Target, a DUF1579 family protein from the FCB group (possibly one domain of it): MESDLNAAQPPRPGPEHAALAPFIGRWRTSGQVLASGSAPALEIAGVDEYEWLPGGFFLLHRVDVRIGGEPARALEIIGWDAGRGTYFMRSFDDQGNAGEMQARVHADGTWRFAGDTERFTGVFSDGGDTLTGRWERREGDEWLPWMDVHLTKGDG

Starting binder, a nanobody: QVQLVESGGGSAQPGGSLRLSCAVSGSIQGILFIGWFRQAPGKQRELVARISTRTGKTNYADSVKGRFTISRDNGWNTVYLQSNSLKPEDSAVYYCNVLKLKYTGYSLEEYWGQGTQVTVSS

In silico complex, binder last:
Amino acid sequence: MESDLNAAQPPRPGPEHAALAPFIGRWRTSGQVLASGSAPALEIAGVDEYEWLPGGFFLLHRVDVRIGGEPARALEIIGWDAGRGTYFMRSFDDQGNAGEMQARVHADGTWRFAGDTERFTGVFSDGGDTLTGRWERREGDEWLPWMDVHLTKGDG
Amino acid sequence: QVQLVESGGGSAQPGGSLRLSCAVSGSIQGILFIGWFRQAPGKQRELVARISTRTGKTNYADSVKGRFTISRDNGWNTVYLQSNSLKPEDSAVYYCNVLKLKYTGYSLEEYWGQGTQVTVSS
């Protein structure tokens, strides 16, 4: 107990950062933009990849999918905002657009990401090897289903 | 914000032609699809034609295949619907539609124009 060799410890991630771990990996993505009226559904296919940034405080999420055959790509950073008591996600796409969502994980393990007019609800299953989610859009006072996605771990 | 303004509607005789235009402006980055829908009185709005912005692939309703052609200028500032061999059942309000990515690769927005009337006499 008398060691004067104790150096200041670098900050370490806490339980809130560790709660992001289920996202880690390379996921094969499938899904649909749901059919609406006479417009047919648009198929979603591609890859979502999550990795830790150095230090273990932030996820880097790479979106590389096609929606109806059209490329849709983005890079996202996910982290914990202790001041708000919520997660944040900042997104940057390949067309110069940027945005932010807030996120929470519920006690049952359900994740919710929400922006002003869109939200995502996701649930891990199959021992963490599957992530099933639904995007909704806000129309007035209602949230309407818009897109369903199904992510399965491929190489991870 | 995307703004869509249709033009080129009007009256035609059966067998005639009209060229509809959709002027696309505003925040156009991330548009995946631009298309035309139509709605006749008492009917549901239906897809007529849609074009993918990155691949250029087109999709047409069966009722217009071989008669209608969707196209665009080089900058995607205007999208056209060349409507040939018109029939009375083509009478409807024609709407331009955009499906656009917002920022996440998954956040989609949909935009509609105010519509332009096409009337084909019997």

The site lies mostly on the target's strands. The binder's CDR3 reaches a hydrophobic patch around V63, W135 and M147, while CDR1 and CDR2 gather near the target's E70, and the framework meets its S38–P40 loop. Both chains are numbered sequentially, without an antibody scheme. All structures and binding outcomes here are computed rather than measured. Each trial is compared with the parent, the best design so far.

## Trial 1

What do T53L/T55N/K102R do together?

Predicted binding is about the same, so the parent stays. In CDR2, L53 and N55 hydrogen-bond to the target's E70 through their backbones, replacing T55's side-chain bond. In CDR3, R102 keeps lysine's links to target T117 and E118 and adds a salt bridge to D116, without net benefit to the set.

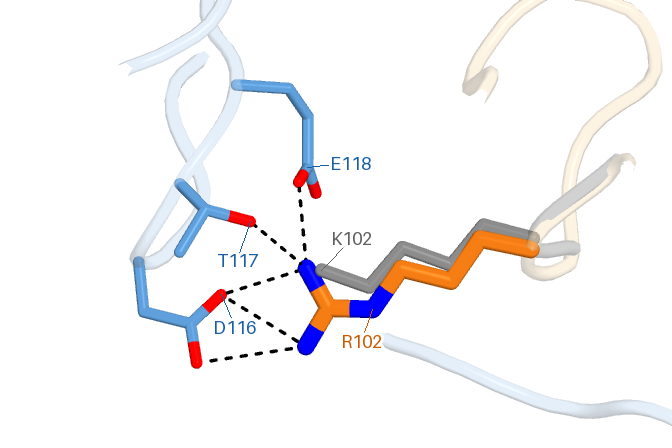
K102R beside target D116, T117 and E118, with the old side chain gray, the new one orange and target residues blue. Each close-up shows one of several predicted models, with close polar atoms joined by dashes; the text counts only contacts that most of the models share.

## Trial 2

How does L101N in CDR3 fare?

It is predicted to strengthen binding and is carried forward. Leucine rests against target A72, whereas asparagine only grazes A72, D93 and N97. Nearby, binder Y103 gains a hydrogen bond to the target's E100 backbone, and binder S107 settles against E118 and W135. A polar residue here may let the loop seat better.

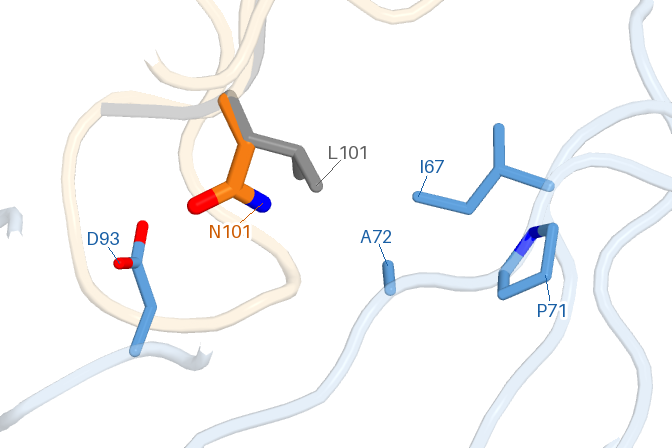
L101N near target I67, P71, A72 and D93.

## Trial 3

What follows from E109A in CDR3?

The calculation strongly disfavors it, and it is dropped. Neither residue touches the target steadily, yet binder Q29 and Y103 lose hydrogen bonds to target N97 and E100. Glutamate may support the loop's shape, but direct contacts do not explain the result.

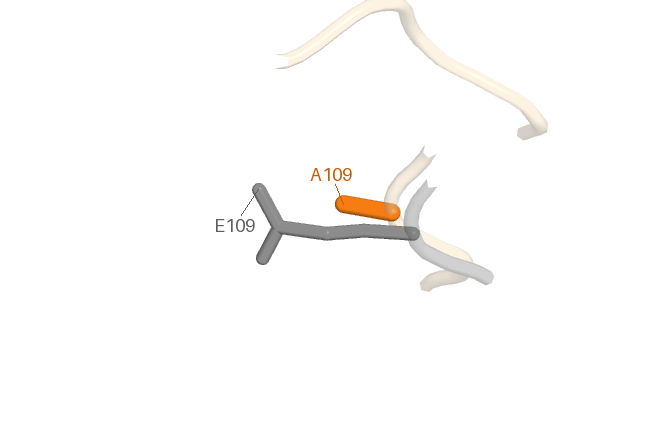
E109A, with no target residue close enough to draw.

## Trial 4

And Y103D, in the same loop?

This variant is expected to be a far weaker binder, so the parent stands. Tyrosine lies across target N97, A98, G99 and M101 and hydrogen-bonds to E118. Aspartate holds only G99, and probably brings an unwelcome negative charge toward E118.

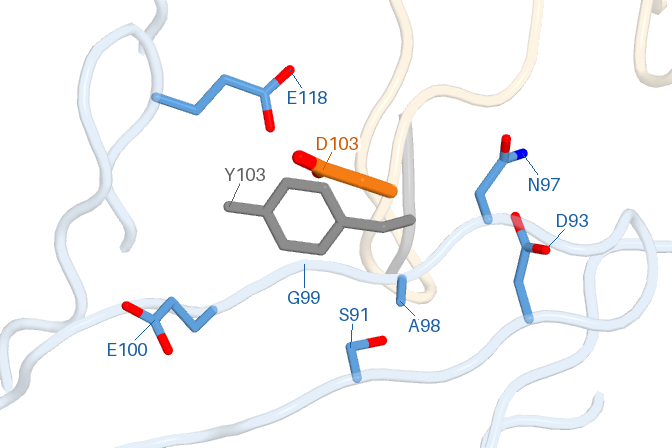
Y103D among target S91, N97, G99 and E118.

## Trial 5

Where does S52L/T53A/L99E lead?

Binding is predicted to weaken greatly, and none is kept. In CDR2, L52 leans on target G68 and E70, but A53 lacks threonine's side-chain bond to E70. In CDR3, E99 trades packing against target W146 for a salt bridge with R137. Either loss could matter, though no mutation is tested separately.

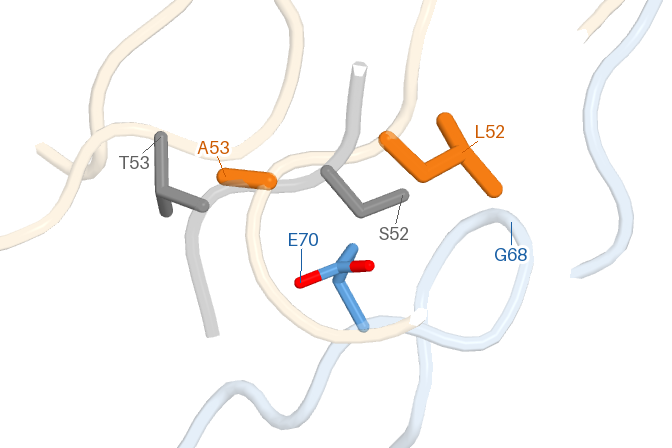
S52L/T53A beside target G68 and E70.

## Trial 6

What is the effect of R54S in CDR2?

It is predicted to diminish binding, so arginine stays. R54 lies along target E70 and P71 and forms a salt bridge with D94. Serine hydrogen-bonds to E70 but gives up that packing and bridge. A long, positive side chain seems to suit this acidic spot, despite the target's nearby R73.

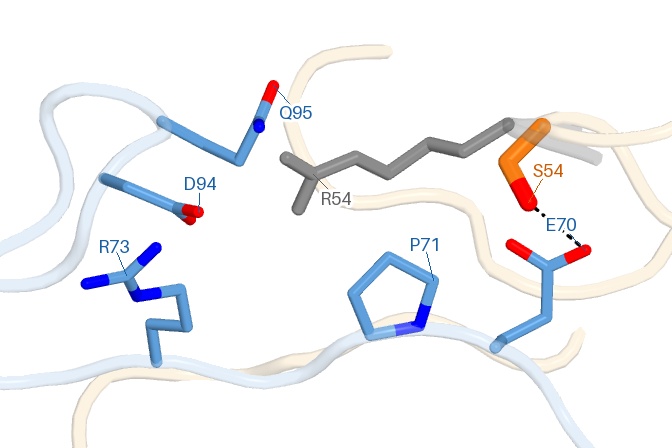
R54S with target E70, P71, R73 and D94.

## Trial 7

How does CDR1 respond to Q29L?

The variant is predicted to bind more weakly and is set aside. Glutamine contacts target Q95 while its backbone hydrogen-bonds to N97. Leucine merely brushes Q95 and loses the bond, suggesting a shifted backbone.

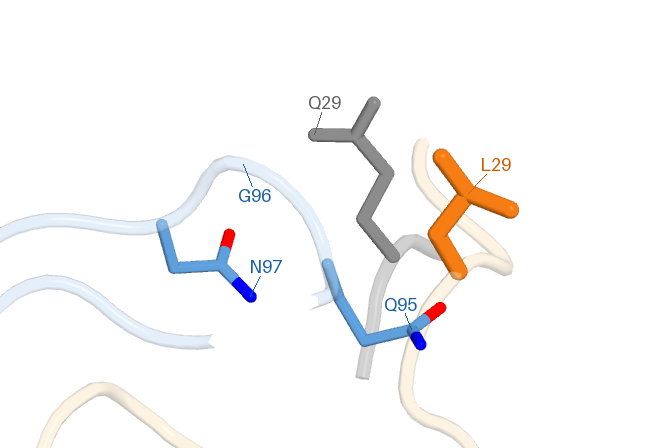
Q29L next to target Q95, G96 and N97.

## Trial 8

What comes of exchanging CDR3 rings with Y106H?

Predicted binding weakens sharply, and tyrosine is retained. Histidine preserves the hydrogen bond to target D48 and contact with V63, V65 and W135, but no longer packs against D48, M147 or V149. The larger, more hydrophobic ring probably fills this pocket better.

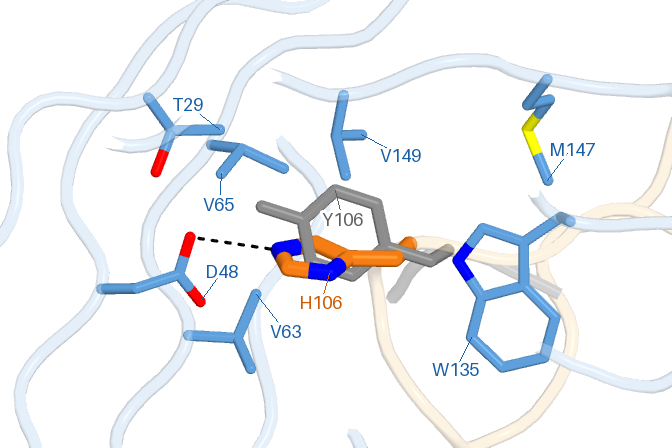
Y106H amid target D48, V63, W135, M147 and V149.

## Trial 9

What about G30R/R54D/T104N, one mutation in each CDR?

The set is disfavored by the calculation and discarded. R30 gains a hydrogen bond to target N97, but D54 loses the D94 salt bridge and puts negative charge beside E70. N104 loosens the contact with target W135. The charge reversal is a plausible cause, though not isolated here.

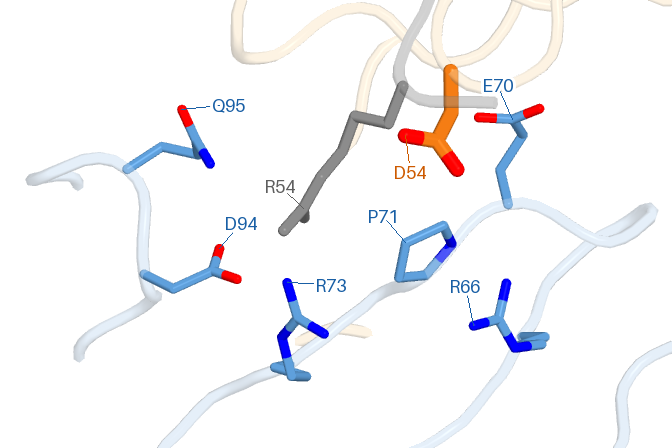
R54D near target E70, P71, R73 and D94.

## Trial 10

How does R54L/Y103A/S107N compare with the parent?

It is predicted to bind far more weakly, leaving the parent in place. L54 cannot form the salt bridge to target D94, and A103 loses G99, M101 and E118. N107 adds a hydrogen bond to target W146 but also leaves E118. Each mutation's share is unknown.

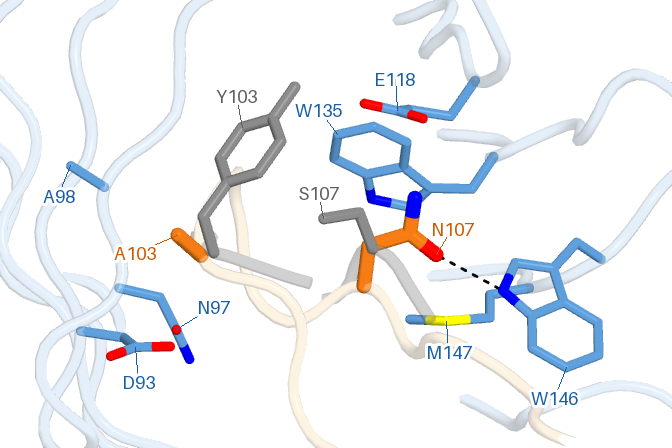
Y103A/S107N with target N97, A98, E118, W135 and W146.

## Trial 11

What does K57I do in CDR2?

It is predicted to boost binding and joins the parent. Neither lysine nor isoleucine has a steady target partner at this stage, so the contacts leave the gain unexplained.

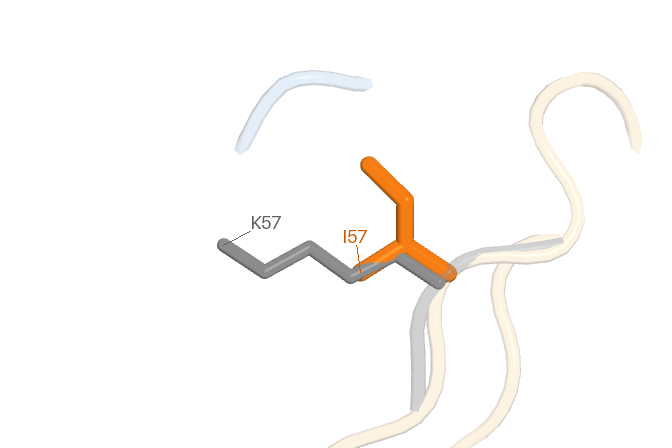
K57I, with no target residue within drawing distance.

## Trial 12

What happens with Q29G/Y103D/G105P?

Expected binding hardly changes, and the set is not adopted. G29 keeps the backbone bond to target N97. D103 sheds most of tyrosine's contacts and sits near the acidic D116 and E118, while P105 nestles against target V63, A72 and A74, which glycine only skims. Given the cost of Y103D alone in an earlier parent, its companions may be compensating.

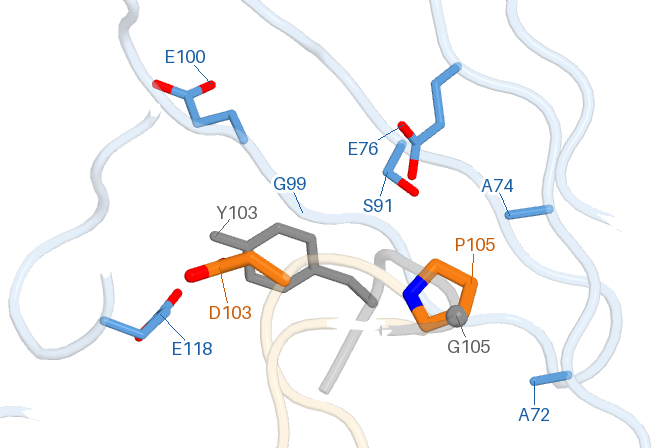
Y103D/G105P beside target A72, A74, G99 and E118.

## Trial 13

How does T53N in CDR2 turn out?

The calculation finds little difference, so threonine remains. Asparagine keeps the backbone hydrogen bond to target E70 without the side-chain one. That bond therefore looks dispensable, and is unlikely by itself to explain trial 5.

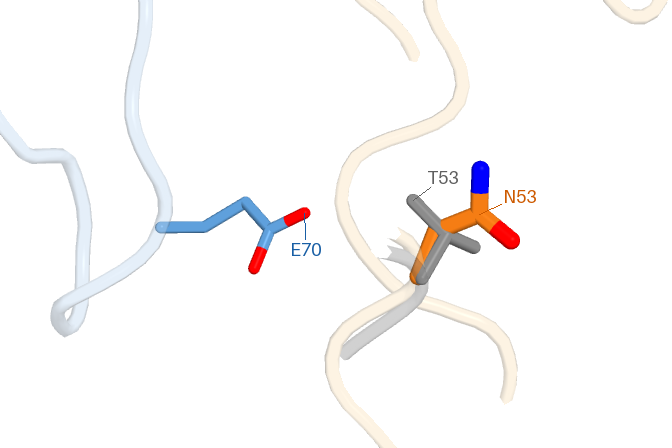
T53N beside target E70.

## Trial 14

What results from Q29G/T55A/G105P?

This design is predicted to bind more tightly and becomes the parent. P105 fits against target V63, A72, R73 and A74, perhaps also stiffening CDR3, and G29 retains its bond to N97. A55 loses threonine's side-chain bond to target E70, while binder S52 gains one. Proline's packing is an appealing explanation, but the credit belongs to the set.

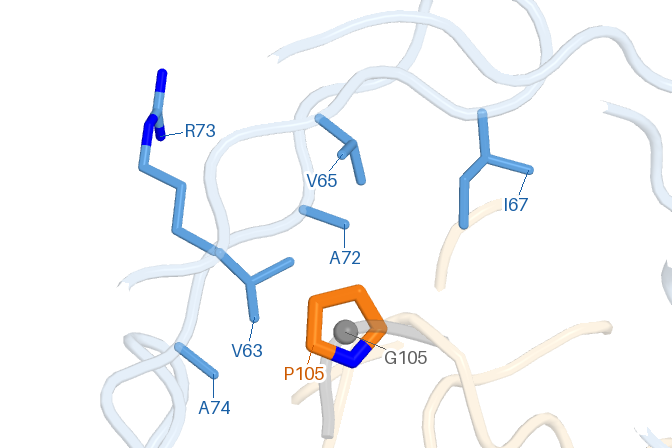
G105P among target V63, A72, R73 and A74.

## Trial 15

What does Y103N do in this parent?

Predicted binding stays roughly level, and tyrosine is kept. Unlike aspartate, neutral asparagine preserves both the contact with target M101 and the hydrogen bond to E118. In this background, those may matter more than the aromatic ring.

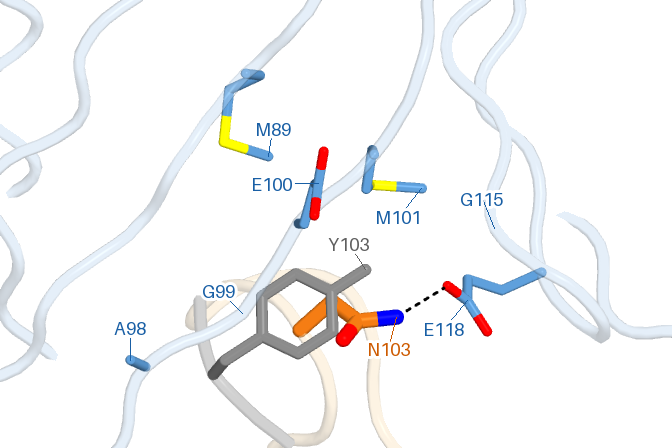
Y103N near target G99, M101 and E118.

## The resulting design

The best design overall comes from trial 14. It carries Q29G/T55A/K57I/L101N/G105P, has a confidently modelled interface, and is expected to be a much stronger binder than the start.

Its sequence: QVQLVESGGGSAQPGGSLRLSCAVSGSIGGILFIGWFRQAPGKQRELVARISTRAGITNYADSVKGRFTISRDNGWNTVYLQSNSLKPEDSAVYYCNVLKNKYTPYSLEEYWGQGTQVTVSS

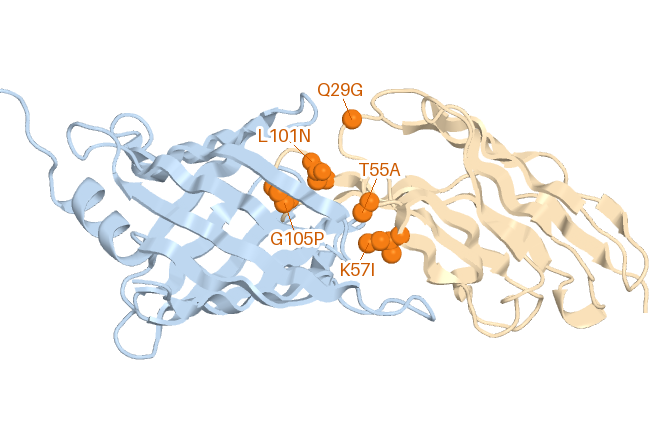
The whole final complex, with the target pale blue, the binder pale orange and side chains that differ from the start as orange spheres.

## What does this target want from a binder?

The predictions favor a CDR3 that fills the hydrophobic patch and meets the acidic residues around it. That means tyrosine at 106, reaching target D48, M147 and V149, and a neutral hydrogen-bond donor at 103 for target E118. Asparagine is preferred to leucine at 101, and proline at 105 belongs to a favored combination.

In CDR2, they favor arginine at 54 between target E70 and D94, and isoleucine at 57, which rests on target G69 in the final model. In CDR1, glutamine or glycine at 29 preserves the backbone bond to target N97.

The calculations argue against histidine at 106, leucine at 29, and negative charge at 103 or probably 54. They also warn against trimming the binder's E109 to alanine: a residue with no steady target contact can still matter greatly to predicted binding.